Q: The target is a TfoX N-terminal domain-containing protein from Hyphomicrobiales, and the binder is a 70-residue minibinder. Here are the two chains.
Target sequence: MGVSETAKALFDKLVHQQGDKLGVDVGKMLHADALRVAGKGFAFATGDRIVMKLPKERIDELEGEGVGERMTMGSGLKQRTMREWIAIPCDEDEACLELADEARRFVQSL
Starting binder: NNEVEGLNDSEIIEKFFDYMVDGDHEKFDKSIRYLKKKGRKKLLREILENTKEMDPDSEYVKKLEKILAQ

Predicted complex (target, then binder):
């Protein structure tokens, strides 16, 4: 379970976009990097997707628009949803750039 | 007390996801010790399996395997 070259490239764009914002850094998450604000993660890449932390209701909207899918853990009948994490295909680069800023602000408010 | 006390299984799993994304080893360690103390071995095994799916070589997998072996 790695990070594709395309997803890594998009994540690097997000790091560049967000890197001068107050309190933002890159931290270690599992074997990959995550964007954090004040030590709290708000975006990371996995597979061909960018995963971002957003309010539950916002993710409901984004799923309804077909932008992405709520993140899940586990398989089969034991799947569990991560209510505040959405996975967005890395070919949605414009959406990812816009939503990363939204995710940073959300996590910063917590 | 800690952040997982009083939460249902899904909520606890969500907390562990957050800890790992944040790199919050202190909260992760405290929470697995709490769950072990409360006899929640089935839940700890589920968290281990989920974590292996994300990154089988991670420090979190090693910590979960260790506490389940105790």
């Amino acid at each position: 379970m790695g990070v594709s070259e395309t997803a890594k490239a998009l994540f690097d764009k997000l790091v560049h976009q967000q890197g001068d914002k107050l309190g933002v850094d890159v931290g270690k998450m599992l074997h990959a990097d995550a964007l954090r604000v004040a030590g709290k993660g708000f975006a990371f890449a996995t597979g061909d997707r960018i995963v971002m932390k957003l309010p539950k209701e916002r993710i409901d909207e984004l799923e309804g628009e077909g932008v992405g899918e709520r993140m899940t853990m586990g398989s089969g009948l034991k799947q569990r949803t991560m209510r505040e994490w959405i996975a967005i295909p890395c070919d949605e680069d414009e959406a990812c750039l816009e939503l990363a800023d939204e995710a940073r602000r959300f996590v910063q408010s917590l | 007390n800690n952040e997982v006390e009083g939460l249902n299984d899904s909520e606890i799993i969500e907390k562990f996801f957050d800890y790992m994304v944040d790199g919050d080893h202190e909260k992760f360690d405290k929470s697995i010790r709490y769950l072990k103390k409360k006899g929640r071995k089935k839940l700890l095994r589920e968290i281990l399996e989920n974590t292996k799916e994300m990154d089988p070589d991670s420090e979190y997998v090693k910590k979960l395997e260790k506490i389940l072996a105790q």
Where does the binder sit?

A: Mostly helices 1 and 3 of the binder face the target. On helix 1, F17 and V21 rest on a greasy patch that includes the target's F44 and W85, while D18 forms a salt bridge with the target's K53 and E14 one with its R83. On helix 3, E46 pairs with the target's R80, and M54 reaches its L30 and M73. D55, in the loop that follows, hydrogen-bonds to the backbone of the target's H31. All of this is modelled: the structures and the effects on binding are predictions, not measurements, and may be mistaken.

Q: First round: D22Y, near the end of helix 1. What happens?

A: Predicted affinity decreases sharply, so the starting design remains the running best. D22 touches the target's K40 and hydrogen-bonds to the backbone of G41. Y22 touches both residues but loses that bond. New contacts from E11, I13 and E14 don't rescue the prediction. A likely reason is that a bulky ring replaces a small polar group.

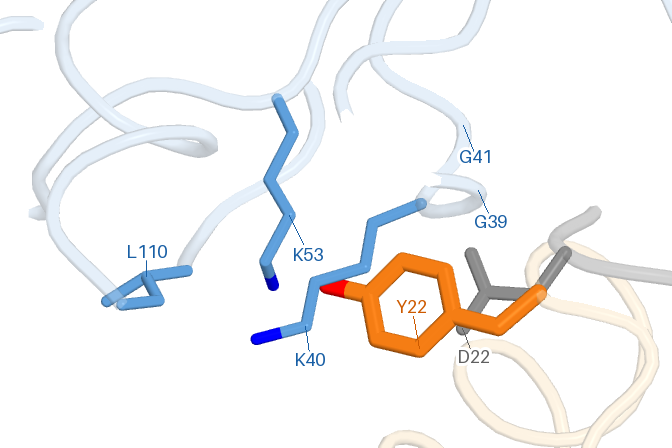
D22Y on the binder, with the old side chain in gray, the new one in orange and the target's K40, G41 and K53 among the residues in blue. These views use one predicted model apiece and draw its polar contacts as dashes; only those that persist from model to model count as bonds in the text.

Q: Next, four substitutions together: D9S on helix 1, E53R and M54Q on helix 3, and D55S in the loop after it.

A: The set is a poorer predicted binder, and none of it is kept. S9 makes as little contact as D9 did, and R53 gains a hydrogen bond to the target's S75. But Q54 touches only L30, where M54 also reached M73, and S55 loses the bond to the backbone of H31. Those losses may outweigh the gain, though the round can't say which substitution matters most.

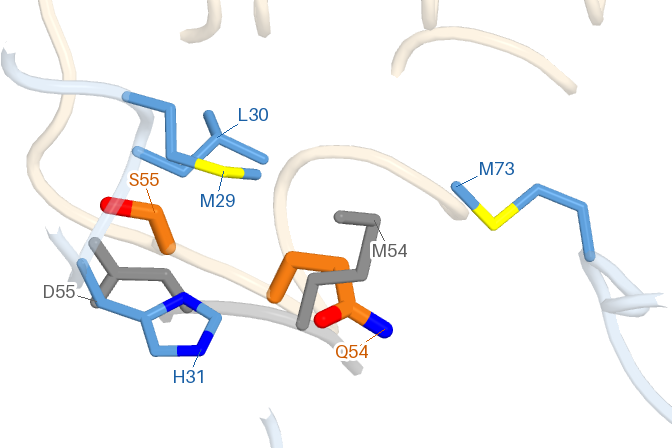
M54Q and D55S, beside the target's L30, H31 and M73.

Q: What about E14T, in the first half of helix 1?

A: It is disfavored by the calculation, and E14 stays. E14 lies against the target's M82 and R83 and forms a salt bridge with R83. T14 only grazes T81 and M82. Threonine is shorter and uncharged, so it can't replace the salt bridge, which plausibly explains the drop.

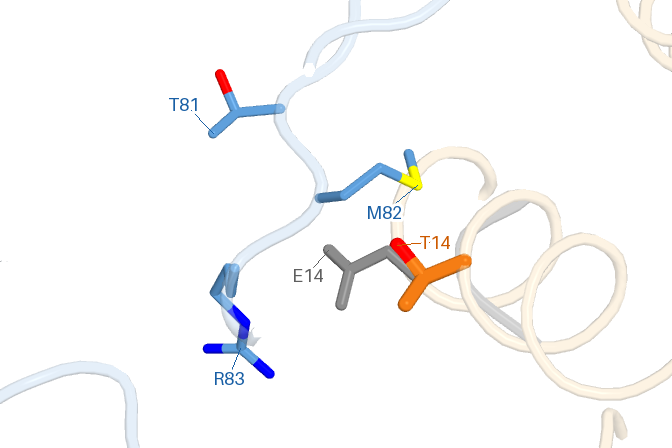
E14T, near the target's T81, M82 and R83.

Q: Y60F removes a hydroxyl on helix 4. Does that matter?

A: Predicted affinity hardly moves, and Y60 is retained. Either ring rests on the target's L30. Elsewhere, E53 gains contacts with M73 and the backbone of G74, while M20 and V21 each lose one. The ring appears to do the work here, since the hydroxyl makes no listed contact with the target.

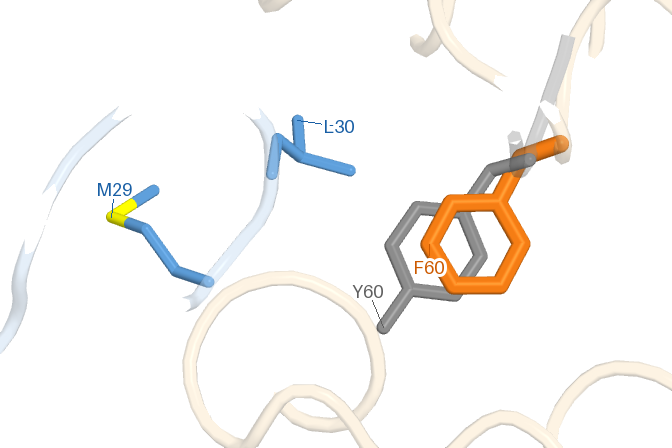
Y60F, with the target's M29 and L30.

Q: And R45E, a charge reversal on helix 3?

A: The calculation sees no real difference, so R45 remains. Neither side chain has a steady contact with the target, which fits the flat result: even a reversed charge seems to count for little at this position.

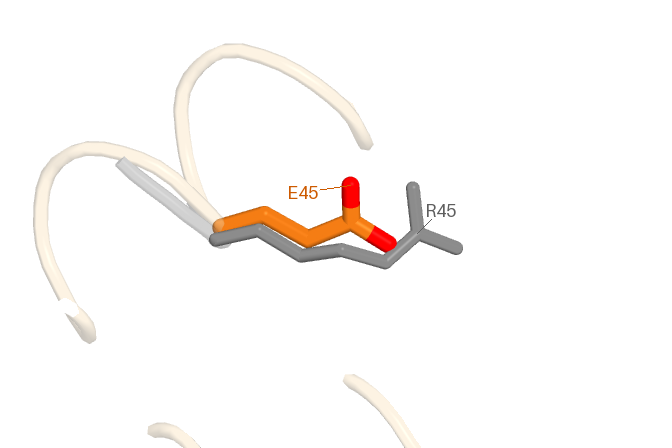
R45E, with no target residue close enough to be drawn.

Q: D55M puts a long greasy side chain in the loop after helix 3. How does it fare?

A: It is a poorer predicted binder, and D55 is kept. The aspartate touches the target's L30 and H31 and hydrogen-bonds to the backbone of H31. M55 shifts to M29 and gives up that bond, which methionine has no polar group to remake. M20, V21 and M54 also lose contacts, while E14 gains backbone bonds but ends up near E84, a like charge.

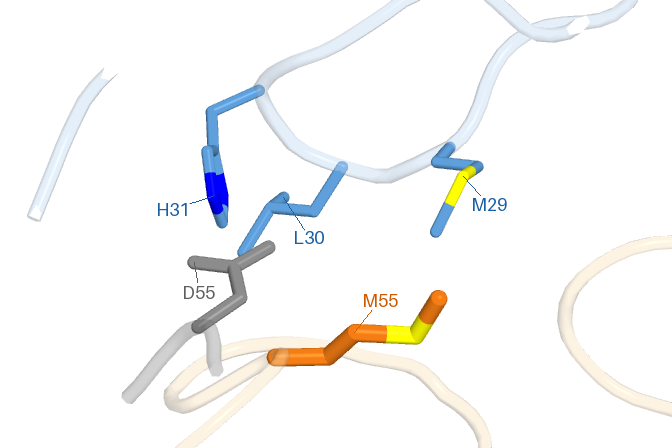
D55M, beside the target's M29, L30 and H31.

Q: Back to helix 1: D22L?

A: Predicted affinity decreases, and the running best is unchanged. L22 touches the target's K40 and K53, but the side-chain bond to the backbone of G41 is gone. V21 gains a backbone-to-backbone bond with G41, without making up the difference. Leucine can't form the polar contact that D22 made, a probable cause.

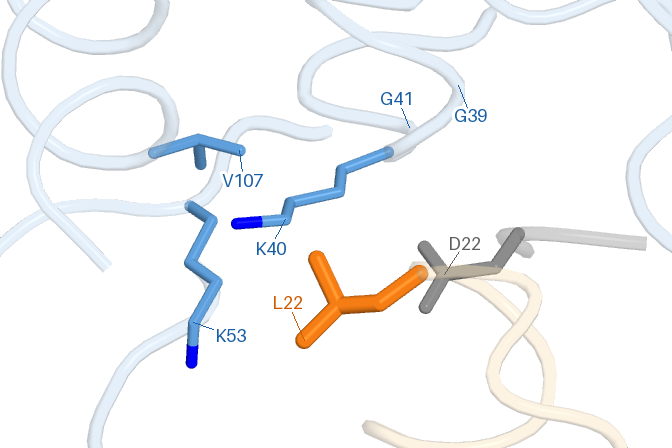
D22L, near the target's K40, G41 and K53.

Q: Does D22F, an aromatic without a hydroxyl, behave differently?

A: No, this one is disfavored too, and D22 stays. F22 contacts the target's K40, G41 and K53, more residues than D22 touches, yet it lacks the hydrogen bond to the backbone of G41. More greasy contact apparently doesn't pay for the lost polar one.

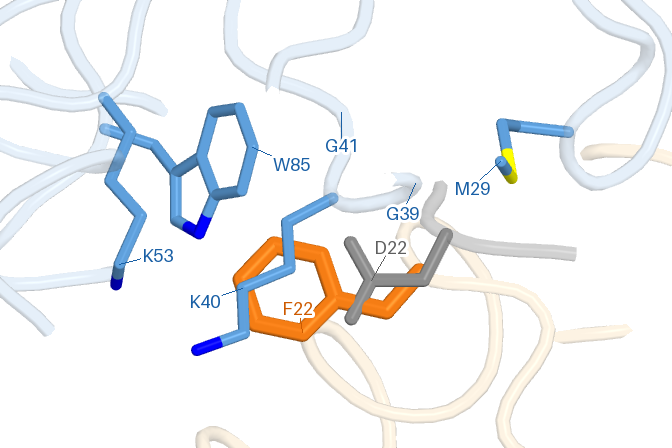
D22F, among the target's K40, G41, K53 and W85.

Q: Four at once: D18E, V21T and D22T on helix 1, with M54I on helix 3.

A: Predicted affinity falls by a large margin, and all four are dropped. In the running best, D18 bonds with the target's K53 and W85, V21 sits against M29, G41, F44 and W85, D22 holds G41, and M54 touches L30 and M73. The model gives no trustworthy placement for the variant, so its new contacts can't be read. Disturbing four contact positions together may be too much, but no single one can be blamed.

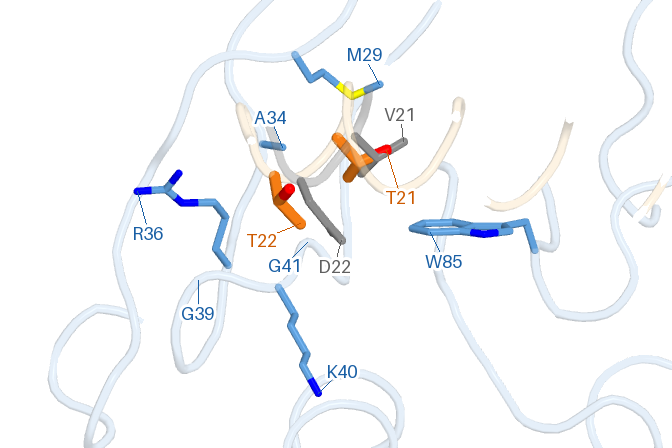
V21T and D22T, with the target's M29, K40, G41 and W85 among the residues drawn.

Q: I13D, early in helix 1, faces the target's R80. Does a charge help?

A: It is a poorer predicted binder, and I13 is retained. D13 still touches R80 and adds a salt bridge to it, but S10 loses its own hydrogen bond to the same arginine. The new charge pair may partly just replace an existing polar contact. The contacts don't fully explain the decline.

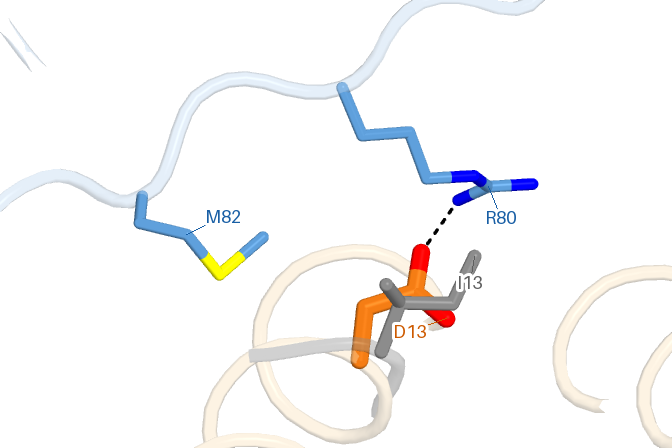
I13D, facing the target's R80 and M82.

Q: Another group of four: I13Y and D22S on helix 1, N50H and M54F on helix 3.

A: This combination is favored by the calculation, and all four substitutions enter the running best. Y13 reaches the target's M73 and M82 as well as R80. S22 keeps the side-chain bond to the backbone of G41, and its own backbone bonds to R36. H50 touches M73 and G74 and bonds to the backbone of K78. F54 spreads over M29, L30, F44, T46 and M73, where M54 met only L30 and M73. Broader aromatic contact probably contributes, but the gain belongs to the set.

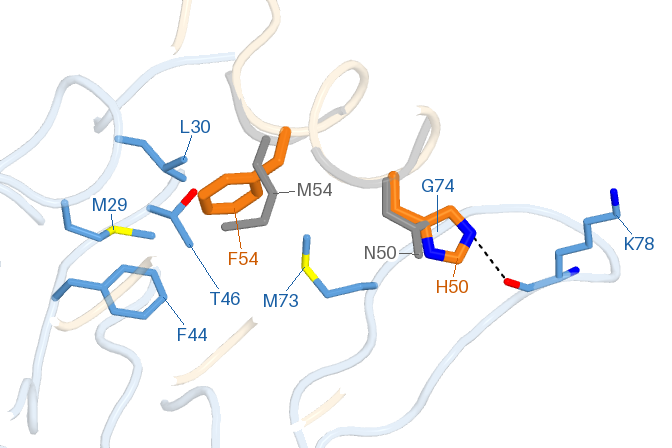
M54F and N50H, with the target's L30, F44, M73 and K78 among the residues drawn.

Q: N1S, at the very start of the chain?

A: Predicted affinity is essentially level, and N1 stays. Neither residue has a steady contact with the target, so a swap of one small polar side chain for another has little to act on.

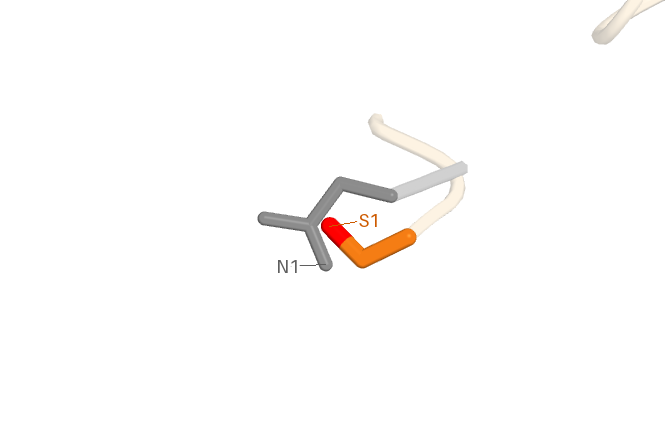
N1S, with no target residue close enough to be drawn.

Q: Y34F on helix 2?

A: This is another near tie, and Y34 is kept. The position makes no steady contact with the target before or after, so losing the hydroxyl costs nothing visible at the interface.

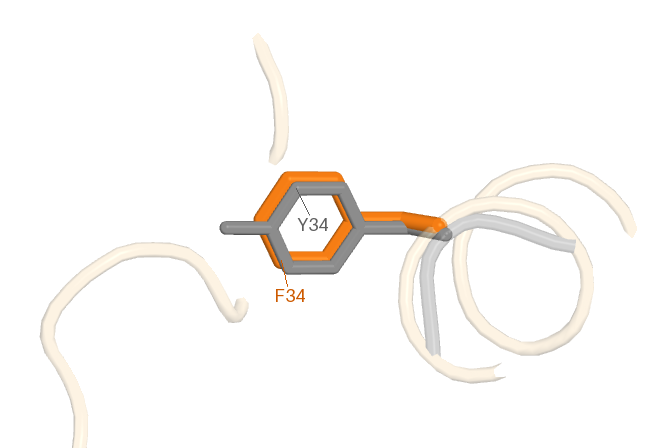
Y34F, with no target residue within drawing distance.

Q: S58L, in the loop before helix 4, adds bulk near the target's L30. What follows?

A: It is disfavored by the calculation, and S58 remains. Both residues touch L30, but the backbone bond from position 58 to the target's H31 disappears. F54 also loses F44 and T46, and D55 loses L30. The larger side chain may disturb its neighbors, so the extra grease brings no predicted benefit.

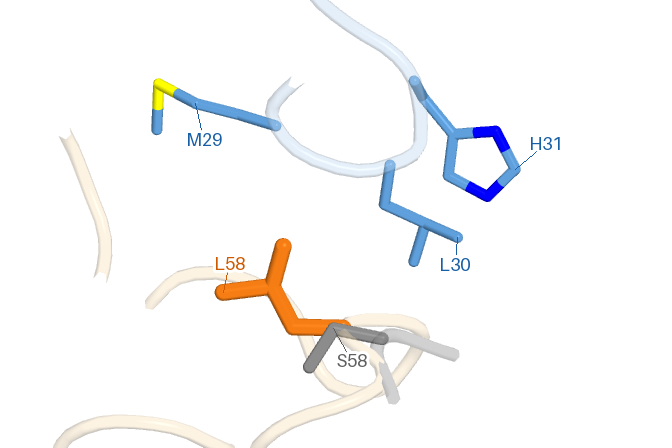
S58L, near the target's M29, L30 and H31.

Q: Now four on helix 1: D9R, Y13S, E14H and V21S.

A: Predicted affinity drops heavily, and none is carried forward. D9 makes little contact, but Y13 covers the target's M73, R80 and M82, E14 pairs with R83, and V21 sits against M29, G41, F44 and W85. No reliable pose emerges for the variant, so its contacts are unknown. Serine is smaller than either tyrosine or valine, and lost greasy surface is one possible cause, not separable from the other changes.

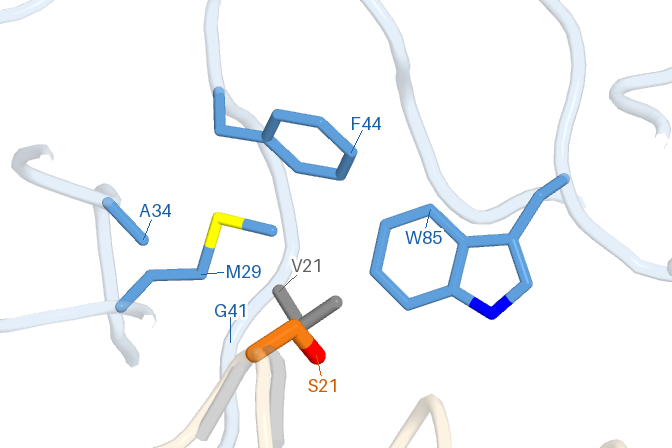
V21S laid onto the earlier design's pose, beside the target's M29, F44 and W85.

Q: Y13L and E14H on helix 1, E53H on helix 3 and D55T in the loop?

A: The set is a much poorer predicted binder, and the running best stands. L13 keeps R80 but loses M73 and M82. H14 bonds to the backbone of T81 and R83, yet no longer has the salt bridge with R83. H53 trades a bond to S75 for one to the backbone of G74. T55 loses its bond to H31 and only skims L30. Lost ring contact and lost charge pairing could both contribute, but the round doesn't separate them.

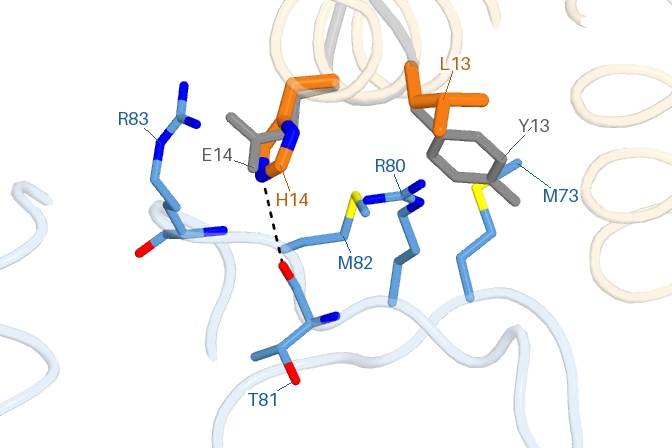
Y13L and E14H, with the target's M73, R80, M82 and R83.

Q: F54Y adds a hydroxyl on helix 3. What does it do?

A: Predicted affinity increases, and Y54 joins the running best. F54 touches the target's M29, L30, F44, T46 and M73. Y54 gives up F44, adds M1 and H31, and gains a hydrogen bond to T46. As the only substitution in the round, it gives a clean comparison: a ring that can also make a polar contact seems to suit this spot.

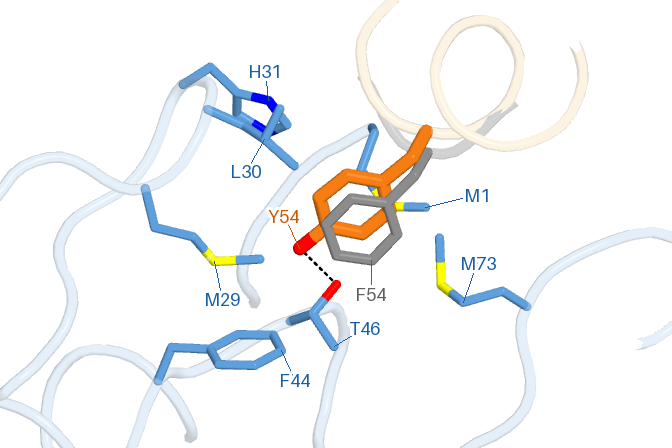
F54Y, surrounded by the target's M1, L30, H31, T46 and M73.

Q: D55L, in the loop beside it?

A: It is a poorer predicted binder, and D55 stays. L55 still touches L30 but loses the hydrogen bonds to H31, as a purely greasy side chain must. Y54 next door also loses its contacts with L30 and H31 and its bond to T46.

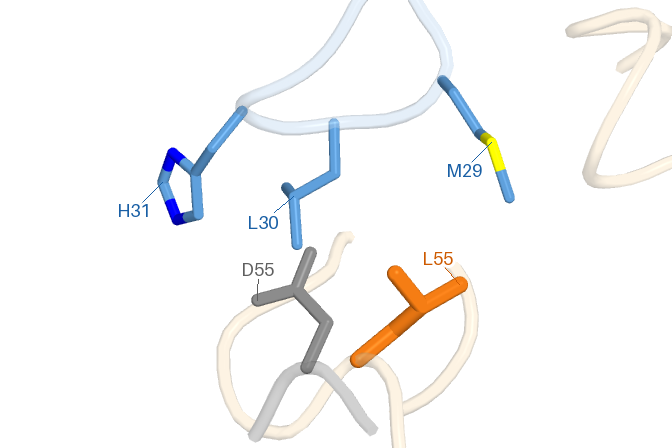
D55L, with the target's M29, L30 and H31.

Q: And I32A on helix 2?

A: This one is favored by the calculation, and A32 enters the running best. The reason is unclear, because position 32 has no steady contact with the target either way. Elsewhere, E11 gains a salt bridge with R83, and E14 bonds to the backbone of R83 and E84. Similar E14 bonds also appear in disfavored variants, so they are weak evidence of a cause.

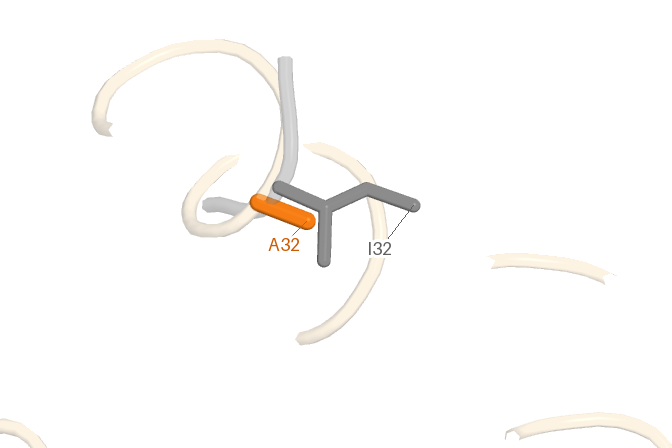
I32A, with no target residue close enough to be drawn.

Q: Which design ends up best?

A: The last running best, which carries I13Y, D22S, I32A, N50H and M54Y relative to the start. Its predicted affinity is far higher than the starting design's.
Final binder: NNEVEGLNDSEIYEKFFDYMVSGDHEKFDKSARYLKKKGRKKLLREILEHTKEYDPDSEYVKKLEKILAQ

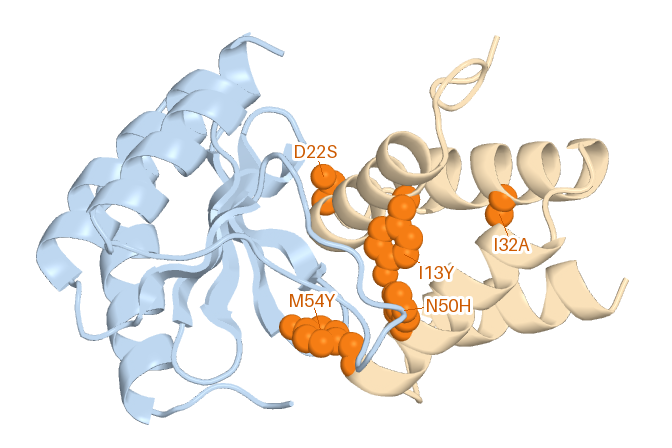
The whole final complex, with the target in pale blue, the binder in pale orange and the side chains that differ from the start as orange spheres.

Q: So what does this target want from a binder?

A: The predictions favor a greasy core with polar contacts around it. On helix 1, F17 and V21 cover the target's F44 and W85. F17 is untested, and small polar replacements for V21 appear only in heavily disfavored sets. D18 pairs with K53 beside them.

Position 54 favors a broad aromatic, with tyrosine ahead of phenylalanine in a direct comparison. Tyrosine at 13 and histidine at 50 look useful, but they arrived together with other changes, so their separate value is unknown.

Position 22 favors a small polar side chain that can hold the backbone of G41. Tyrosine, leucine and phenylalanine are all disfavored there. Serine keeps the bond within a favored set, though threonine sits in a disfavored one. Position 55 favors aspartate, which bonds to H31; methionine and leucine both lose out. Position 14 favors glutamate near R83, and S10 and E46 supply further polar contacts to R80, though neither was varied.

At position 60 a ring on L30 seems to be enough. What to avoid is grease where a hydrogen bond is doing the work, as at 22 and 55, and extra bulk at 58. Positions away from the target, such as 1, 34 and 45, tolerate the changes tried, but I32A shows that a residue without contacts can still shift the prediction.